Client: The target is methylated-DNA--protein-cysteine methyltransferase from Anaerococcus: MKTAYYKTKIGIIKLTYQEKIYKIELVEEVNSINEKTSQTDKVIKEINQYLSKYRKEFSIYDLVRLEGTRFQKEVWHELQNIPYGETKSYKEIAKNIGNENAVRAVASAIGKNPLMIIIPCHRVIGSDGKMHGYAYGINLKKYLLDLESKI

The starting design is a 66-residue minibinder: QEELEREFEALVPLHDRLKDEYEALGNTDAALLRRIRALEARMDALWFRMKEVDEEEEARDARGGQ

A model of the two together, with the target as the first chain:
């Protein structure tokens, strides 16, 4: 496996890949060899366009892959159905994948999102309108939601 | 059913820990990968059965419940 690192306005984004990118995460430091490719450059270009409010939808899904259980993939695919600037509840996600009683497992799968931003787990909030958490901290989640709500 | 949901929920944190360990070892430990794949197969089977049970209960409720 190989890694690439990019400085962005939200911090250092690490891409992990072999042929396709299978992990996009915010990290505090560069701790591996930085191996940028034309594909990793394209993914980060679109993320930066999103962070600058230039892009609302991504065209890089052919450059990434999802690895996980069938349940996890169903959750992550359902997150992709949440439009820019909108949110869904954890319960809505559980219902849409066919089991309203799986809310705790859905929340766990959302927290294990391997592809930050392009799988929009920041768009999921509690039924009470509260955020309940985010893998990279509540302040970043608020930032991303505010970014999408300002037109 | 409650038993299926409890069993599935118990496997989630175990799967998370094994995946994290496998990554920390550089994604190369064949024995750990076999454990992960076996766990994933069990979780997928439980998920399928949970959806099956829901469909059966919906069909039963539509007939007026017994």
């Amino acid at each position: 496996m190989k890694t690439a690192y990019y400085k962005t306005k939200i911090g250092i984004i690490k891409l992990t890949y072999q042929e396709k990118i299978y992990k996009i995460e915010l990290v505090e430091e560069v701790n591996s060899i930085n191996e940028k490719t034309s594909q990793t450059d394209k993914v980060i270009k679109e993320i930066n366009q999103y962070l600058s409010k230039y892009r609302k939808e991504f065209s890089i899904y052919d450059l990434v892959r999802l690895e996980g259980t069938r349940f996890q993939k169903e959750v992550w695919h359902e997150l992709q159905n949440i439009p820019y600037g909108e949110t869904k509840s954890y319960k809505e996600i559980a219902k849409n994948i066919g089991n309203e009683n799986a809310v705790r497992a859905v929340a766990s799968a959302i927290g294990k999102n391997p592809l930050m931003i392009i799988i929009p787990c920041h768009r999921v909030i509690g039924s009470d309108g509260k955020m309940h958490g985010y893998a990279y901290g509540i302040n970043l989640k608020k930032y991303l939601l505010d970014l999408e709500s300002k037109i | 059913q409650e038993e299926l949901e409890r069993e599935f929920e118990a496997l989630v944190p175990l799967h998370d820990r094994l995946k994290d360990e496998y990554e920390a070892l550089g994604n190369t430990d064949a024995a750990l990968l076999r454990r992960i794949r076996a766990l994933e197969a069990r979780m997928d089977a439980l998920w399928f059965r949970m959806k099956e049970v829901d469909e059966e209960e919906e069909a039963r409720d539509a007939r007026g419940g017994q």

What does the site look like?

Consultant: Binder helix 2 lies against target T69, R70, F71 and E74, reaching I97 and N99. Helix 1 shares T69 and F71 and also meets target R104, A105, S108, K112 and K23. All structures and outcomes here are computed, and none is measured. Each variant is compared with the running best, initially the starting design.

Client: What does D44W do in binder helix 2?

Consultant: It ranks lower. D44 rests against target R70 and hydrogen-bonds to its backbone, whereas the variant has no reliable pose. Tryptophan probably forfeits that bond and adds awkward bulk.

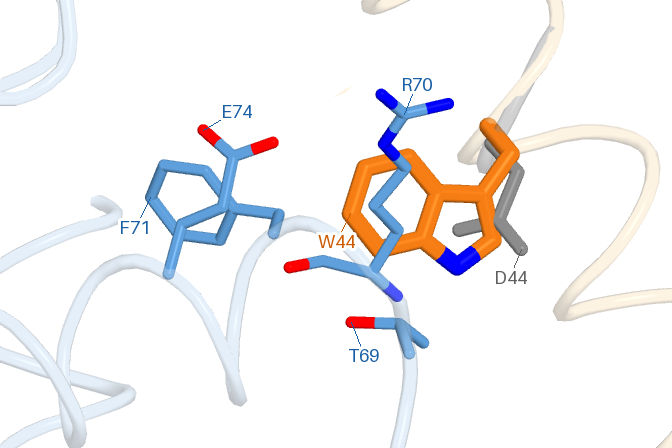
D44W laid onto the earlier design's pose near target T69, R70, F71 and E74, with the old side chain gray, the new one orange and target residues blue. These views use one predicted model apiece and draw its polar contacts as dashes; a bond that most other predictions lack is treated as absent in the text.

Client: And D16I, in helix 1?

Consultant: Computed binding goes down. D16 hydrogen-bonds to target S108 and lies against K112. Isoleucine's side chain cannot make that bond, which may be why the binder's placement becomes uncertain.

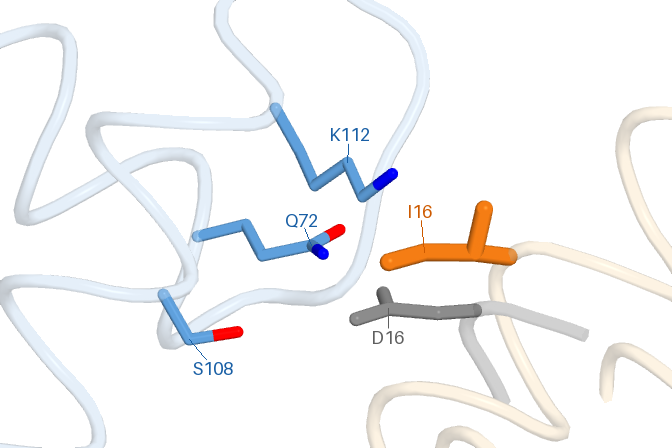
D16I beside target Q72, S108 and K112.

Client: How does F8L fare, on the same helix?

Consultant: It underperforms in silico. The F8 ring contacts target F71 and A105. With leucine, no dependable arrangement emerges; it is still hydrophobic, but may be too small to replace the ring.

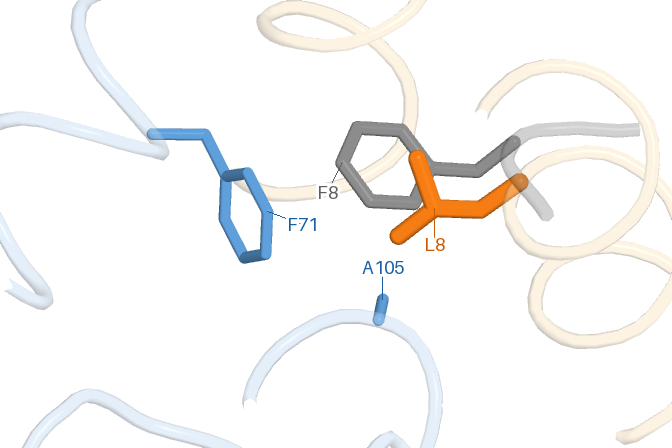
F8L with target F71 and A105.

Client: What about D20I, further along helix 1?

Consultant: That is predicted to be deleterious. D20 forms a salt bridge with target K112, which uncharged isoleucine cannot do. The variant's pose is unresolved, so that explanation remains an inference.

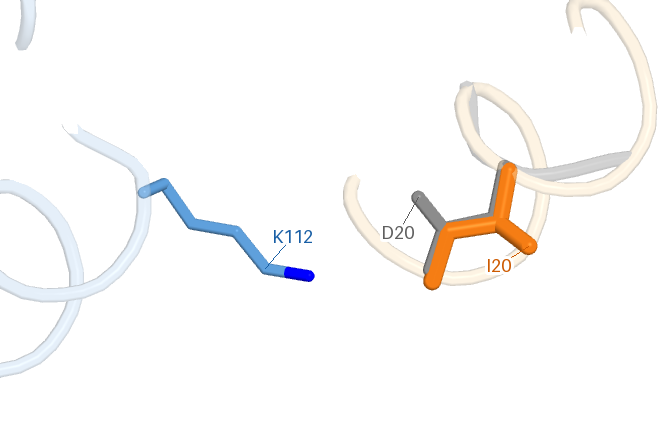
D20I overlaid on the earlier design's pose, near target K112.

Client: And M43R, in helix 2?

Consultant: It is inferior by the score. M43 sits against target T69, and the variant cannot be placed reliably. A flexible nonpolar side chain probably suits this spot better than a positive one, especially with target R70 nearby.

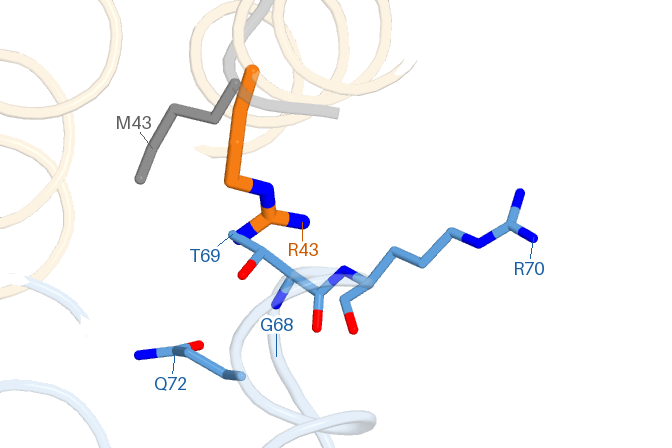
M43R overlaid on the earlier design's pose, near target G68, T69, R70 and Q72.

Client: What happens with D20H?

Consultant: It ranks lower, and no trustworthy pose replaces the one with the salt bridge to target K112. Polar histidine and nonpolar isoleucine both fall short, suggesting that the negative charge matters.

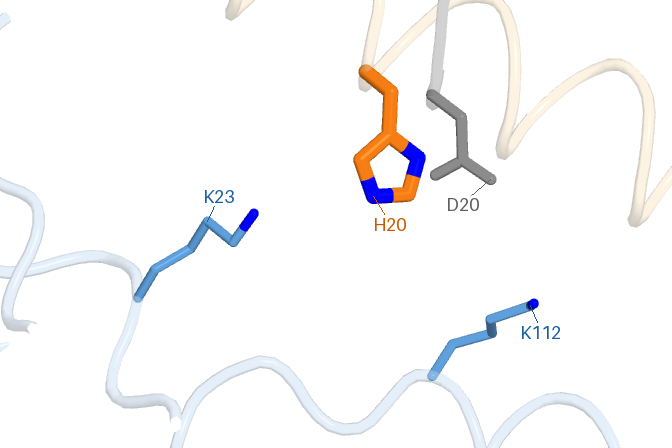
D20H with target K23 and K112.

Client: How about N27M, in the binder's loop?

Consultant: Computed binding goes down, so the starting design remains the running best. N27 only grazes target M1 and Y22, and the variant's placement is uncertain. Such faint contacts don't explain the loss.

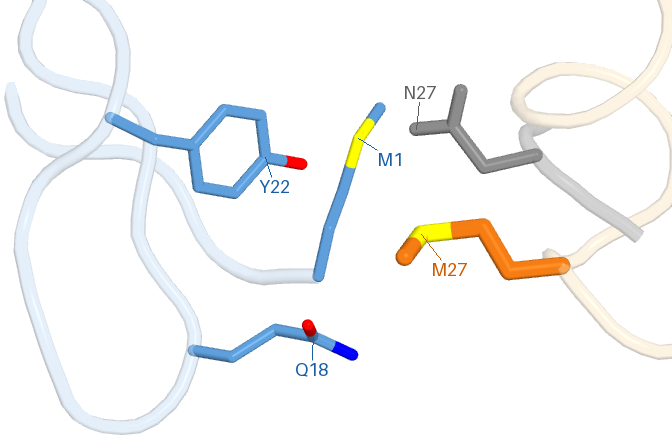
N27M near target M1, Q18 and Y22.

Client: What does F48I do, in helix 2?

Consultant: It ranks far higher and becomes the running best. F48 has no lasting contact with the target, while I48 settles against target R70. The smaller, branched side chain may fit along the arginine's hydrocarbon stretch in a way the ring cannot.

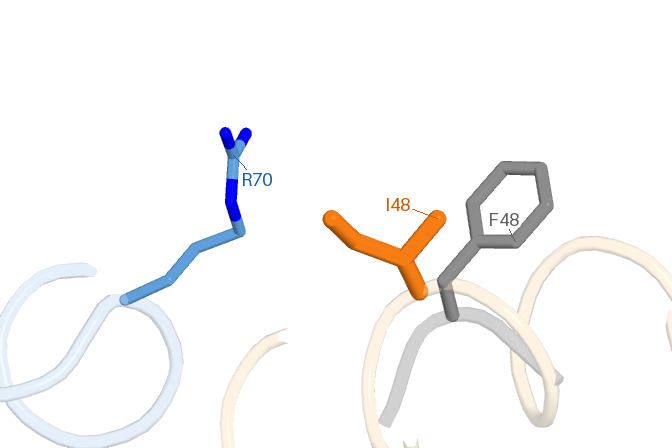
F48I beside target R70.

Client: With I48 in place, how does D16F fare?

Consultant: It underperforms by a wide margin in silico. D16 bonds to target S108 and touches K112, while the variant lacks a credible pose. As with isoleucine, losing the polar contact is a plausible cause.

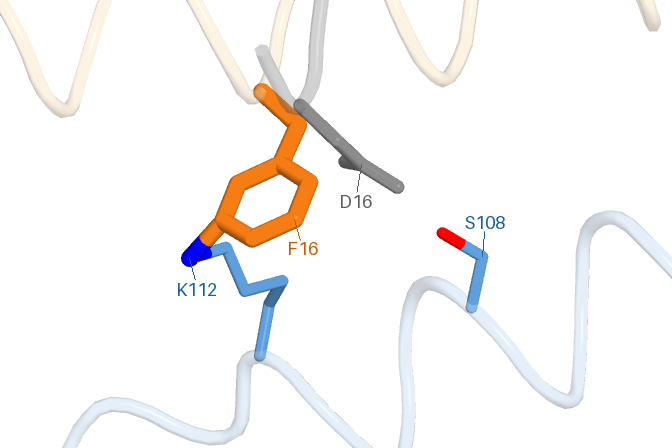
D16F with target S108 and K112.

Client: And D54K, later in helix 2?

Consultant: Computed binding goes up, and K54 joins I48 in the running best. D54 hardly reaches target G98, but lysine lies against it and hydrogen-bonds to its backbone. The likely advantage is a longer side chain that can donate a bond to a backbone carbonyl.

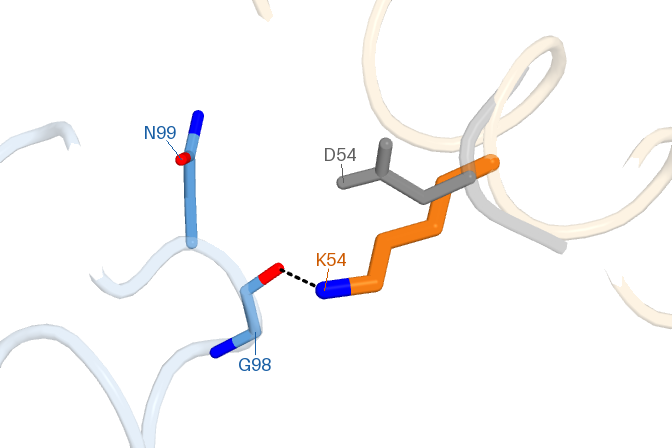
D54K near target G98 and N99.

Client: What about E9K, in helix 1?

Consultant: It ranks lower. In the running best, E9 only brushes target N101, A102, R104 and A105. K9 gains a hydrogen bond to the N101 backbone, so the contacts alone don't explain the drop. Positive charge near target R104 might outweigh the bond.

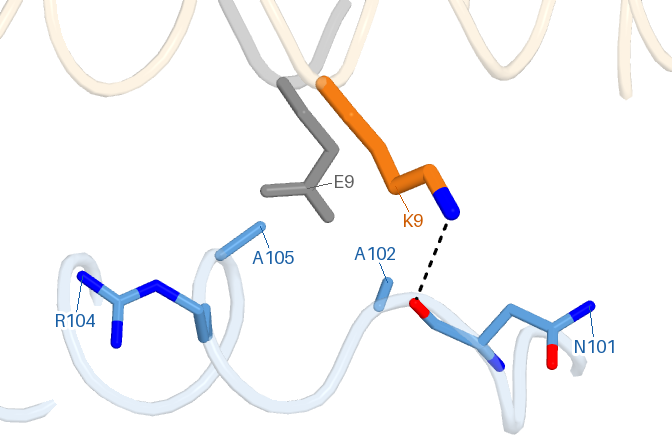
E9K with target N101, A102, R104 and A105.

Client: And R60E, near the end of helix 2?

Consultant: It is predicted to be neutral, and R60 stays. Neither side chain engages the target steadily, which fits a charge reversal having little effect.

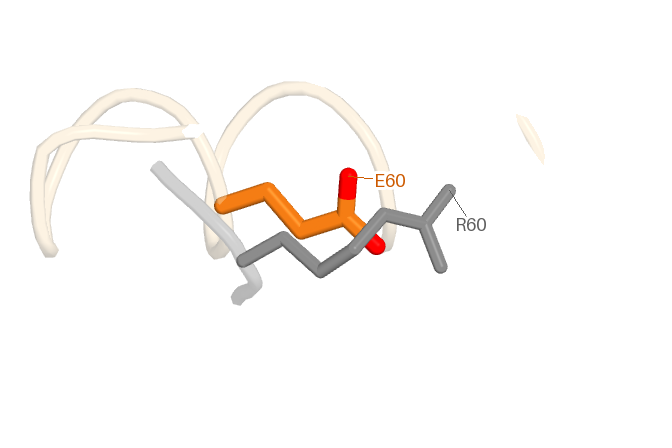
R60E, with no target residue close enough to draw.

Client: How does D16F fare now that K54 is present?

Consultant: It is inferior by the score. F16 contacts target Q72, S108 and K112, but gives up aspartate's hydrogen bond to S108. Elsewhere, binder E5 gains a bond to target N101, and binder F8 and E9 gain contacts with target A105, while binder K54 loses its bond to target G98. The additions apparently do not repay the losses.

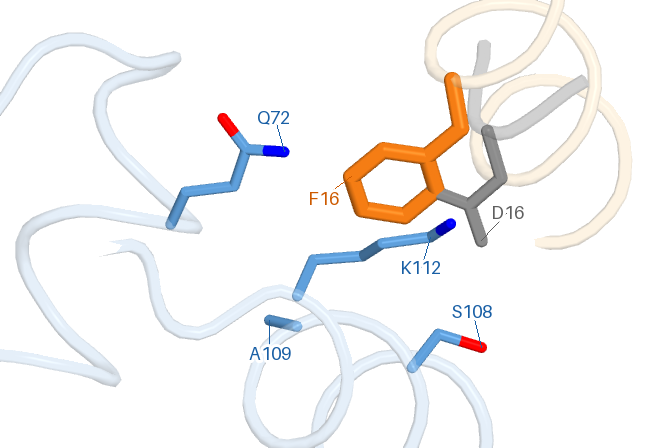
D16F among target Q72, S108, A109 and K112.

Client: What does W47S do, in helix 2?

Consultant: Computed binding goes down sharply. W47 spans target R70, F71, E74, I97 and N99, and hydrogen-bonds to E74. With serine the complex has no well-defined pose, probably because so small a residue cannot cover that surface.

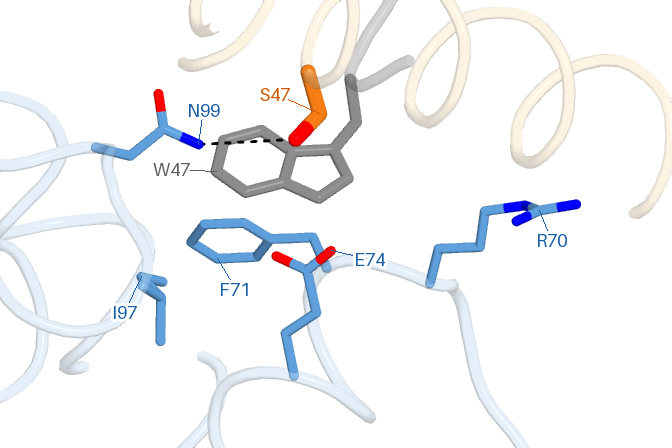
W47S with target R70, F71, E74, I97 and N99.

Client: And I36V, earlier in that helix?

Consultant: It ranks about level and is not carried forward. Neither residue keeps contact with the target. Binder K54 loses its bond to target G98 without an evident cost, so that bond may not be the whole reason lysine helps.

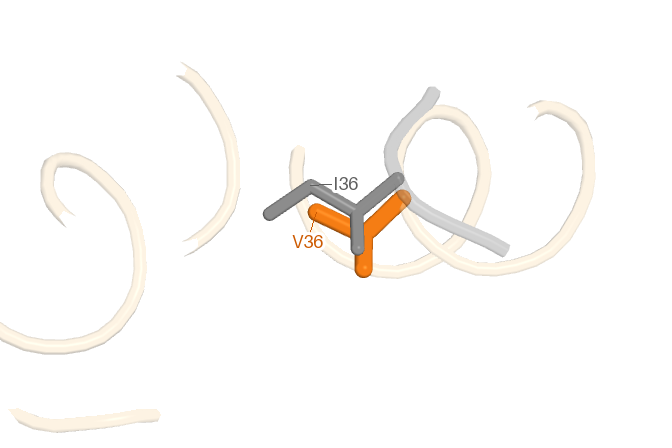
I36V, with no target residue within drawing range.

Client: What about E5H, early in helix 1?

Consultant: Computed binding is essentially unchanged, so E5 stays. Glutamate skims target N99 and N101, while histidine rests on N101, and binder K54 again loses its backbone bond. These changes may cancel, or each may matter little.

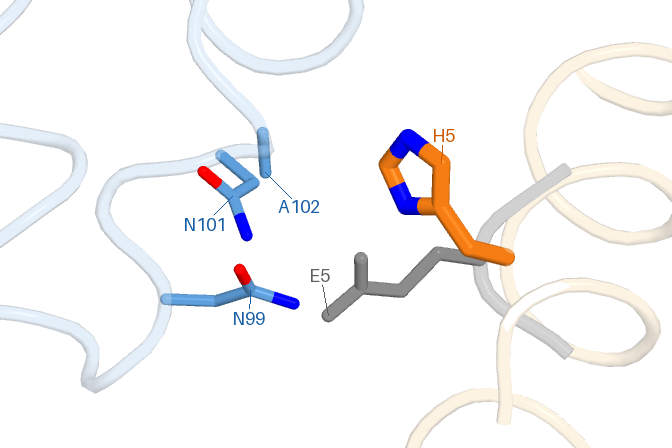
E5H near target N99, N101 and A102.

Client: How does E9F fare?

Consultant: It outperforms the running best in silico and is carried forward. Where E9 makes only glancing contact, F9 lies against target N101, A102 and A105, and binder E5 gains a hydrogen bond to N101. The two alanines offer nonpolar surface, which probably suits a ring better than either glutamate or lysine.

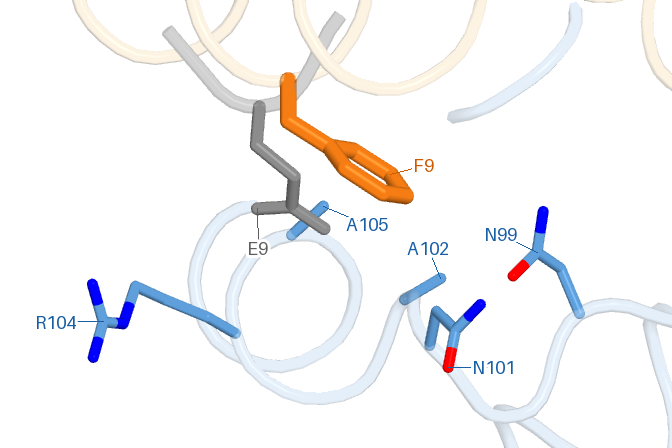
E9F with target N99, N101, A102, R104 and A105.

Client: And F8L, with F9 now beside it?

Consultant: It ranks far lower. F8 contacts target F71, whereas L8 holds no steady contact. Binder F9 also loses target N101, and binder W47 loses target I97, suggesting that the ring at position 8 helps seat both helices.

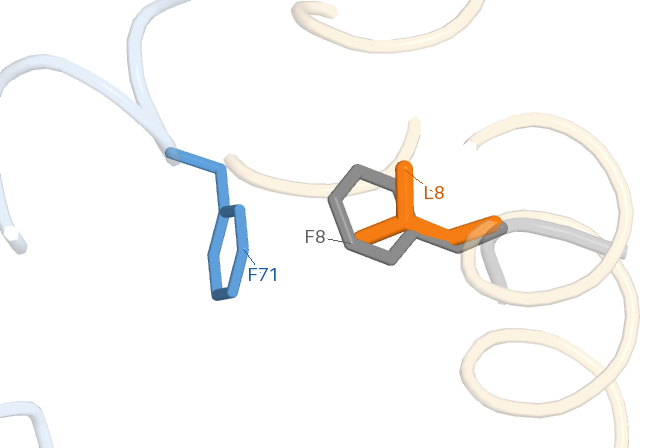
F8L beside target F71.

Client: Which design is best overall?

Consultant: The one carrying E9F/F48I/D54K, which ranks far higher than the start and has a confidently predicted interface. Its sequence is: QEELEREFFALVPLHDRLKDEYEALGNTDAALLRRIRALEARMDALWIRMKEVKEEEEARDARGGQ

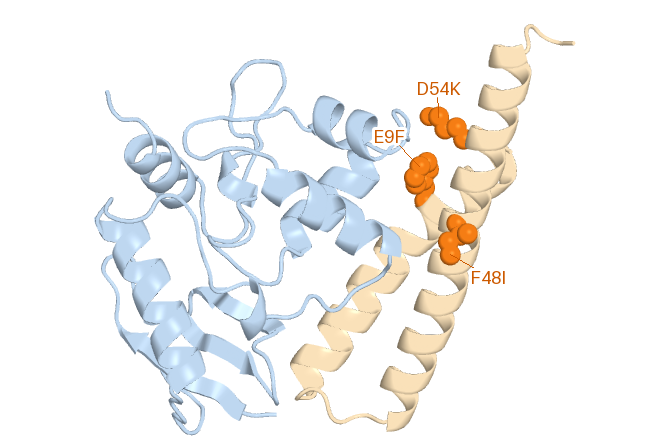
The whole final complex, with the target pale blue, the binder pale orange and the side chains of E9F/F48I/D54K as orange spheres.

Client: What does this target want from a binder?

Consultant: The predictions favor aromatic side chains at binder positions 8 and 47, both meeting target F71, and another at position 9 over target A102 and A105. They prefer isoleucine to phenylalanine at position 48, against target R70, and a long hydrogen-bond donor, lysine, at position 54 by target G98.

Around these, they favor aspartates at binder positions 16, 20 and 44, serving target S108, K112 and the R70 backbone respectively, and methionine at 43 against target T69. Binder E23 and K51 form modelled salt bridges with target K23 and E74, though no variant tests them.

They disfavor shrinking binder F8 or W47, trading those aspartates for bulkier uncharged residues, adding positive charge at 9 or 43, and methionine at 27. The replacements at 5, 36 and 60, on the rim or away from the target, make little predicted difference.